# Exploring a minibinder's interface with a bacteriophage protein

The target was a bacteriophage protein from Burkholderiaceae.

Target sequence: MTYTQFYSGILDALGPPDHNPINNIARERVRTMIKVAQAYEAGKLSLSDLQETEREQLSGMQVDLNRDAAEKQASAERSARVAAALNNAAVIMQNQQMINNMNRPVVTNCSRFGNNVSCSTF

Starting minibinder: PSEKERMKIKLKRLAPLLKPLQPLAKKLHKKVKEAEEAGEEEAEEAEEEADQIIVNGAITLWQLQLSP

Co-folded model of the target and the binder:
């Protein structure tokens, strides 16, 4: 197994791009390693150059994962706040409707229809 | 043994760990496709789960490759 085969196997496992940024970021870093591995195997880079690039890309990948986790946590907190705000608005509307029903006078409107008087309460 | 030969031996040791990752990834991608047929919300959950597992597996192999 060559370094090119190793990183190509990882890229194949990551699959096609999707809407999740961490998969796309991982794919690009592995593609970089495939190019570097090809250069090493062609004799254009030393083993130390390959290993230094591997460390740099892995370190960057860890930073990328940490950032993605923080962004997903922040998004989840925003979504929870929006859901709470929508629920509060729904509770307020229900309470306003209930208050309106309780505050209606016993006799609010009396209307005359000919000789008859009709009173209604809401 | 030279450094190049030690690295070949290390890659030979890591190949059995890469072998399970590829079938697992294929199974997870199939699960995502099935979730897409079931609904957008289920597809996003399955995709995030699949990506987390596959990316963590890739990082583990990458870290083992760099270890002495």
């Amino acid at each position: 197994m060559t370094y090119t085969q190793f990183y190509s196997g990882i890229l194949d496992a990551l699959g096609p791009p999707d809407h999740n940024p961490i998969n796309n970021i991982a794919r690009e870093r592995v593609r970089t390693m495939i190019k570097v591995a090809q250069a090493y195997e062609a004799g254009k880079l030393s083993l130390s150059d390959l290993q230094e690039t591997e460390r740099e890309q892995l370190s960057g990948m860890q930073v990328d994962l940490n950032r993605d986790a923080a962004e997903k946590q922040a998004s989840a907190e925003r979504s929870a706040r929006v859901a709470a705000a929508l629920n509060n608005a729904a509770v307020i509307m229900q309470n306003q409707q209930m208050i309106n029903n309780m505050n209606r006078p016993v006799v609010t409107n009396c209307s005359r229809f000919g000789n008859n008087v009709s009173c209604s309460t809401f | 043994p030279s450094e190049k030969e030690r690295m070949k031996i290390k890659l030979k040791r890591l190949a059995p760990l890469l072998k399970p990752l590829q079938p697992l990834a294929k199974k997870l991608h199939k699960k995502v496709k099935e979730a897409e047929e079931a609904g957008e919300e289920e597809a996003e959950e399955a995709e995030e789960e699949a990506d987390q597992i596959i990316v963590n597996g890739a990082i583990t192999l990458w870290q083992l490759q760099l270890s002495p």

Every structure and outcome here was predicted, and none was measured.

## Contacts along both helices

The first candidate carried A15->S in the binder's first helix, where alanine had rested against the target's M1. Predicted affinity fell. The calculation could not place this variant confidently, but a polar hydroxyl may have been a poor neighbor for methionine.

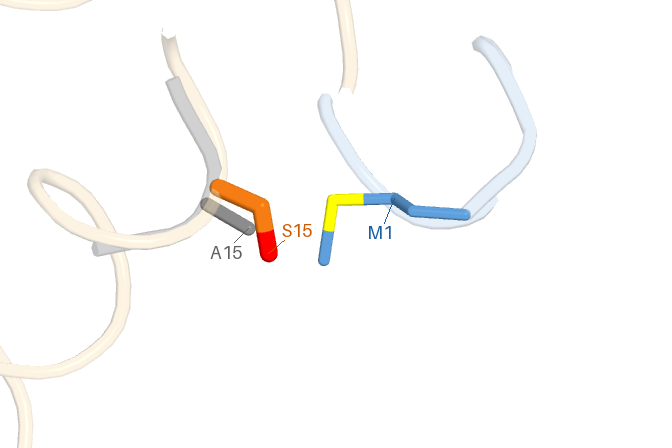
A15->S beside target M1, with the old side chain in gray, the new one in orange and the target residue in blue. Each close-up shows one of several predicted models, with close polar atoms joined by dashes; the text counts only contacts that most of the models share.

Next came K4->W in the first helix, with E47->H and Q63->I in the second. K4 had grazed target Y40, E47 had hydrogen-bonded to target H19 while lying against the like-charged D18, and Q63 had touched target L58. This candidate ranked lower than the start. It gave no reliable arrangement, and the loss could not be assigned to any one replacement.

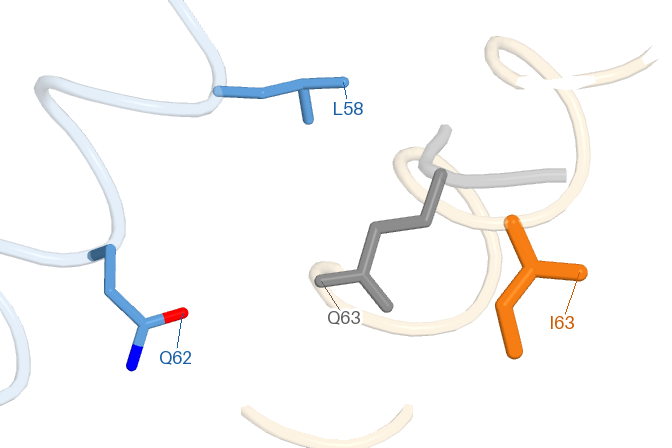
Q63->I with target L58 and Q62.

L66->E changed a leucine near the end of the second helix that had lain against target E54, R55 and L58. Computed binding went down sharply. The new contacts were uncertain, but glutamate probably sacrificed nonpolar packing while bringing a negative charge close to target E54.

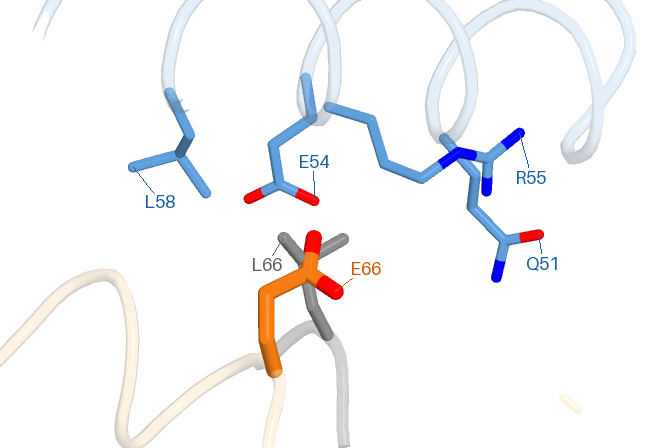
L66->E among target Q51, E54, R55 and L58.

Another candidate combined L14->V in the first helix with D51->Y and W62->I in the second. Binder L14 had touched target F6, and D51 had met target N20 and N23. W62 had nestled among target Y7, R29, M33, Q57 and L58, hydrogen-bonding to Y7 and the backbone of E54. The calculation strongly disfavored the combination and left its geometry unresolved. Isoleucine has neither tryptophan's broad ring nor its side-chain hydrogen-bond donor, which offered a plausible cause, although the other replacements could have contributed.

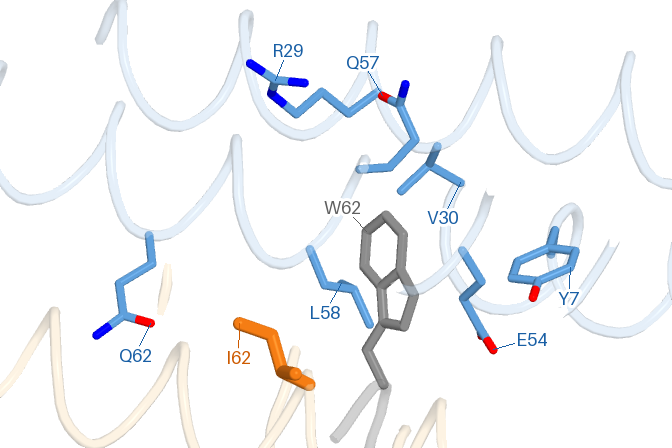
W62->I with target residues including Y7, R29, E54, Q57 and L58.

D51->L removed an aspartate that had hydrogen-bonded to target N20, touched N23 and sat near the negative D18. Predicted affinity stayed about level, and the replacement was not kept. Leucine still lay against both target asparagines, so relief from charge repulsion may have offset the lost hydrogen bond. Elsewhere, binder Q63 lost contact with target L58.

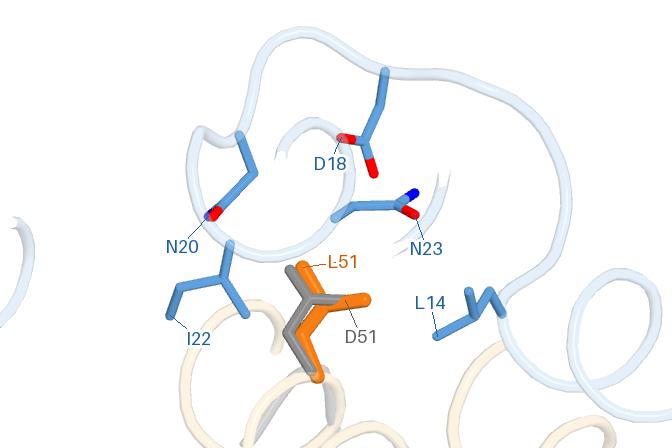
D51->L with target L14, D18, N20, I22 and N23.

## Around the target's N-terminal helix

M7->E, L11->F and L14->K came together in the binder's first helix. M7 had contacted target L47, L11 the target's Y3 and F6, and L14 that same F6. Computed binding went down, with no dependable model of the complex. Adding charges to a nonpolar face may have been costly, but their effect could not be separated from that of the bulkier phenylalanine.

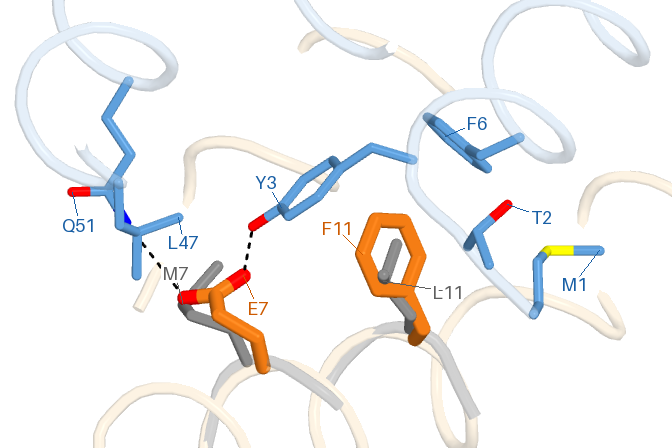
L11->F and M7->E with target residues including Y3, F6 and L47.

Q65->N shortened a second-helix glutamine that had leaned on target Y3 and F6 and hydrogen-bonded to Y3. Predicted affinity decreased. Although the variant's placement was uncertain, the shorter amide probably covered less of those rings while remaining polar.

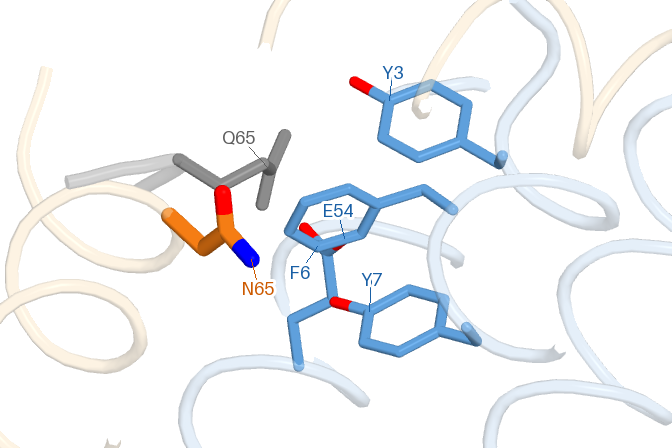
Q65->N laid onto the earlier design's pose, with target Y3, F6, Y7 and E54.

The next candidate joined A25->E and H29->W in the first helix with L61->Y in the second. A25 had sat against target A13, H29 had brushed target A13, L14 and G15, and L61 had met target F6. The set ranked lower. All three side chains grew, so crowding was a possible cause, but there was no trustworthy structure to confirm it.

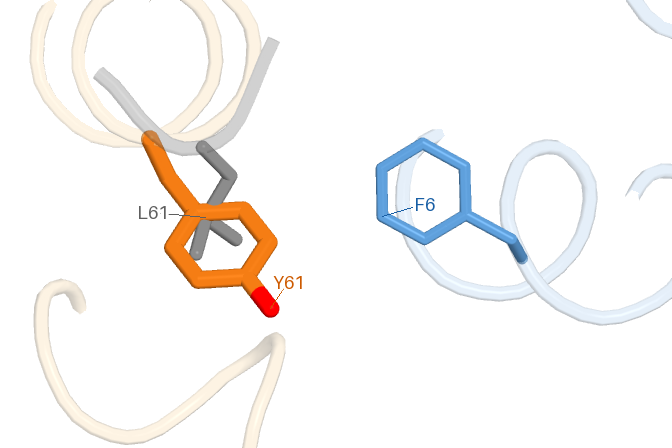
L61->Y beside target F6.

L11->V trimmed the first-helix leucine that had contacted target Y3 and F6. The ranking hardly moved, leaving the start as the best design so far. Valine touched target M1 and Y3, and binder M7 also reached Y3, while binder W62 lost its hydrogen bond to target Y7. These gains and losses may have balanced.

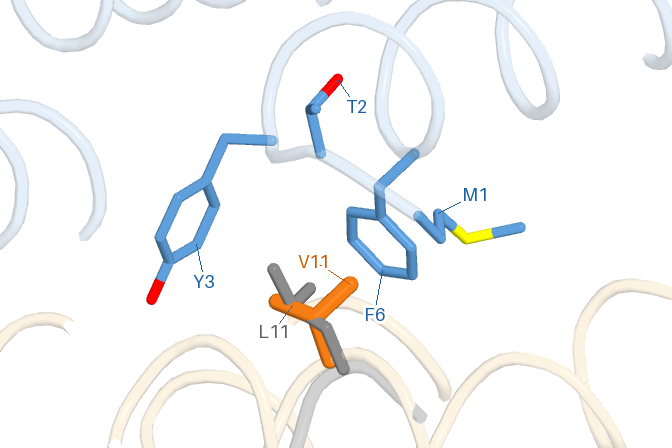
L11->V with target M1, T2, Y3 and F6.

Farther along the first helix, Q22->N altered a glutamine in light contact with target G9 and D12. The calculation disfavored it and found no convincing placement. Asparagine may have been too short to reach these partners, though such faint starting contacts explained little.

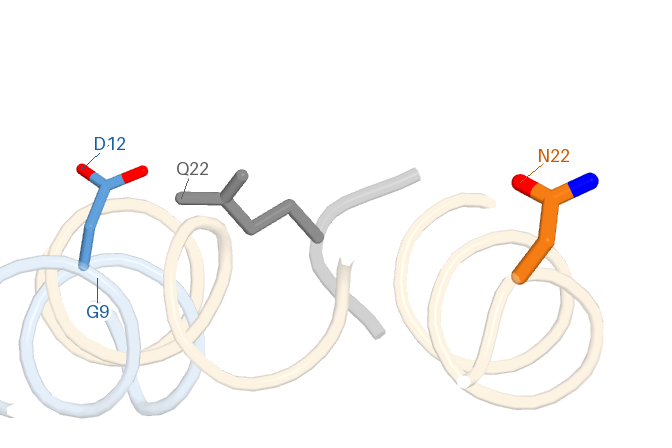
Q22->N laid onto the earlier design's pose, with target G9 and D12.

## The outer reaches of the first helix

E3->Q neutralized a glutamate near the binder's N terminus that had rested on target L47. Predicted affinity fell, and the new contacts could not be established. The contact with leucine did not explain this, but a negative charge often stabilizes the beginning of a helix and may have done so here.

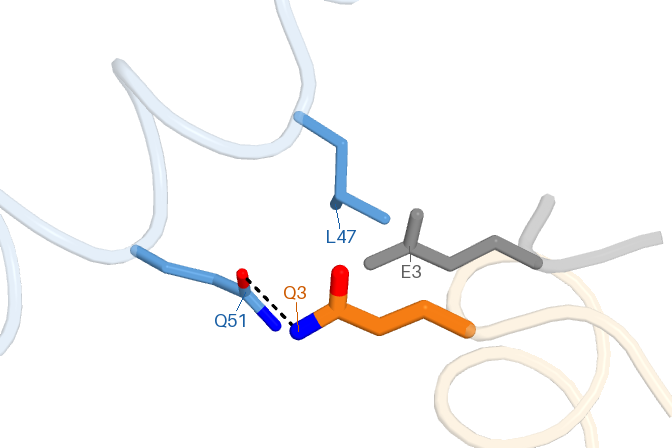
E3->Q with target L47 and Q51.

H29->I replaced the histidine that had skimmed target A13, L14 and G15. Computed binding was essentially unchanged, so histidine stayed. Isoleucine found no lasting partner. Binder L18 and Q63 lost touch with target M1 and L58, respectively, and the salt bridge from binder E48 to target K72 disappeared, suggesting that these contacts counted for little.

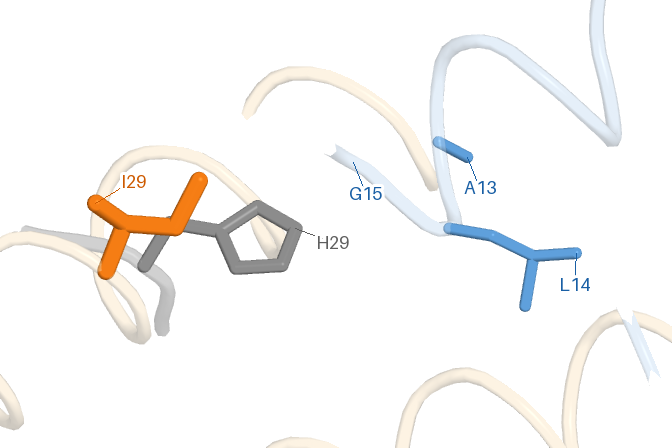
H29->I near target A13, L14 and G15.

## The C-terminal contacts and the helical framework

Q65->L exchanged the second-helix glutamine that had hydrogen-bonded to target Y3 and lain against Y3 and F6. Predicted affinity rose, making this the best design so far. Leucine stayed against both rings without the hydrogen bond, while binder M7 gained contact with target Y3 and binder Q63 left target L58. Taken with the asparagine result, this suggested that the aromatic patch preferred a nonpolar partner to an amide.

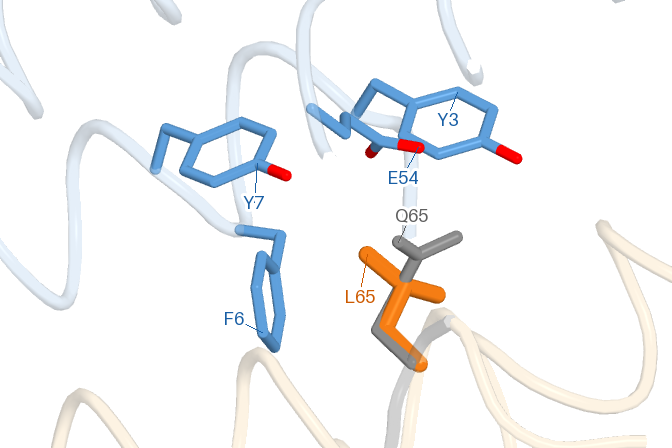
Q65->L with target Y3, F6, Y7 and E54.

On that background, P23->A replaced a first-helix proline that had no stable contact with the target. Computed binding went up substantially, and the replacement was carried forward. Alanine made no stable contact either, so the benefit was probably indirect. Proline lacks the backbone NH needed for helical hydrogen bonding, whereas alanine readily forms helices and may have steadied the neighboring interface residues.

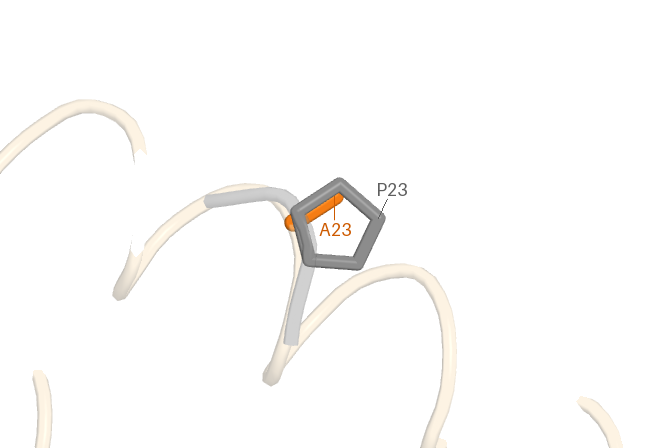
P23->A, with no target residue close enough to be drawn.

L66->K changed the binder leucine that now rested on target E54 and R55. This candidate ranked far below the best design so far. Lysine touched target R55 and L58, but binder W62 lost its hydrogen bond to the target's E54 backbone, and binder K4 parted from target L47. Since both charges had fared badly at position 66, the site probably needed nonpolar packing against the carbon stems of the target's charged side chains.

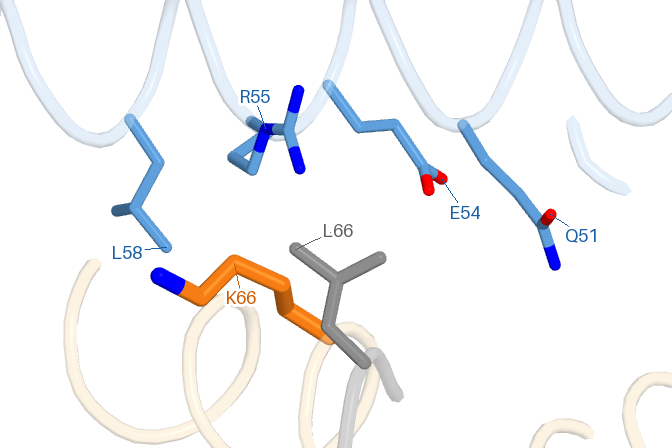
L66->K among target Q51, E54, R55 and L58.

P20->K and H29->Y in the first helix arrived with A46->I in the second. Neither P20 nor A46 had engaged the target consistently, and H29 had only grazed target A13, L14 and G15. Predicted affinity increased, and all three were kept. Y29 lightly touched target A13 and N23, while K20 and I46 had no steady partners on the target.

Elsewhere, binder L11 reached target M1, and binder D51 and Q52 met target I22. Binder Q22 and I59 eased away from target A13 and L58, respectively. Removing another helical proline may have helped, but none of these replacements was tested alone.

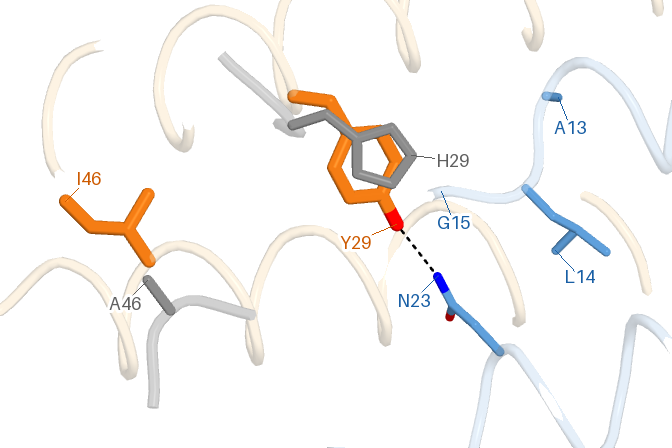
H29->Y and A46->I with target A13, L14, G15 and N23.

## The flanks of the interface

I59->Y enlarged a second-helix residue that had only brushed target L58, M61, Q62 and L65. Predicted affinity decreased, so isoleucine remained. Tyrosine pressed against those same residues and hydrogen-bonded to target Q62, and binder L66 regained target L58. However, binder D51 and Q52 left target I22, and binder W62 lost its hydrogen bond to the target's E54 backbone. The larger ring may have gained local contacts by shifting the rest of the helix.

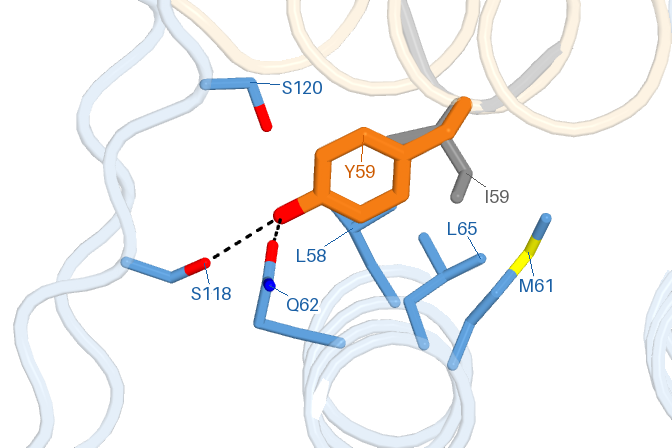
I59->Y, with the old binder laid onto the new pose, near target residues including L58, M61, Q62 and L65.

M7->Q replaced the first-helix methionine that now lay against target Y3. The candidate ranked about even with the best design so far and was not adopted. Glutamine hydrogen-bonded to target Y3 and touched L47, while binder L11 reached target T2 and binder E44 hydrogen-bonded to target H19. The new interactions may simply have compensated for methionine's nonpolar contact.

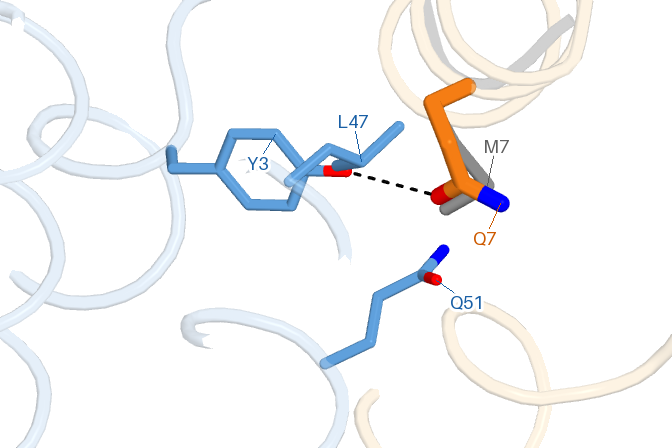
M7->Q with target Y3, L47 and Q51.

## The whole interface

The best design overall carried P20->K, P23->A, H29->Y, A46->I and Q65->L. It ranked far higher than the start, and its interface was predicted with confidence.

Final sequence: PSEKERMKIKLKRLAPLLKKLQALAKKLYKKVKEAEEAGEEEAEEIEEEADQIIVNGAITLWQLLLSP

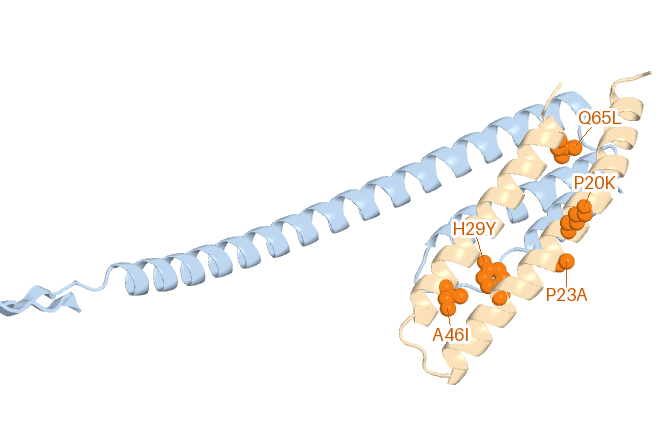
The final complex, with the target in pale blue, the binder in pale orange and side chains that differ from the start as orange spheres.

The predictions favored a nonpolar binder face over the target's M1, Y3 and F6, supplied by binder M7, L11, L14, A15, L18, L61 and L65. Leucine outranked both amides at position 65, and alanine outranked serine at 15, while valine at 11 and glutamine at 7 were tolerated. Binder L21, A25, I54 and V55 extended this face toward target A13, L14 and A26, though none was tested individually.

On the second helix, W62 appeared to anchor the model through broad packing and hydrogen bonds, although it was only replaced alongside other residues. Nearby, the calculation strongly preferred leucine at 66 to either charge. Among polar positions, it favored glutamate at 3 and glutamine at 22, which in the final model hydrogen-bonded to target Q51 and to target G9 and D12, respectively.

The choices to avoid, by these predictions, were a charge at binder position 66, short polar side chains at 15, 22 and 65, tyrosine at 59 and proline at 23. Extra contacts alone did not ensure higher predicted affinity, whereas a helix-friendly alanine with no steady target contact raised it greatly.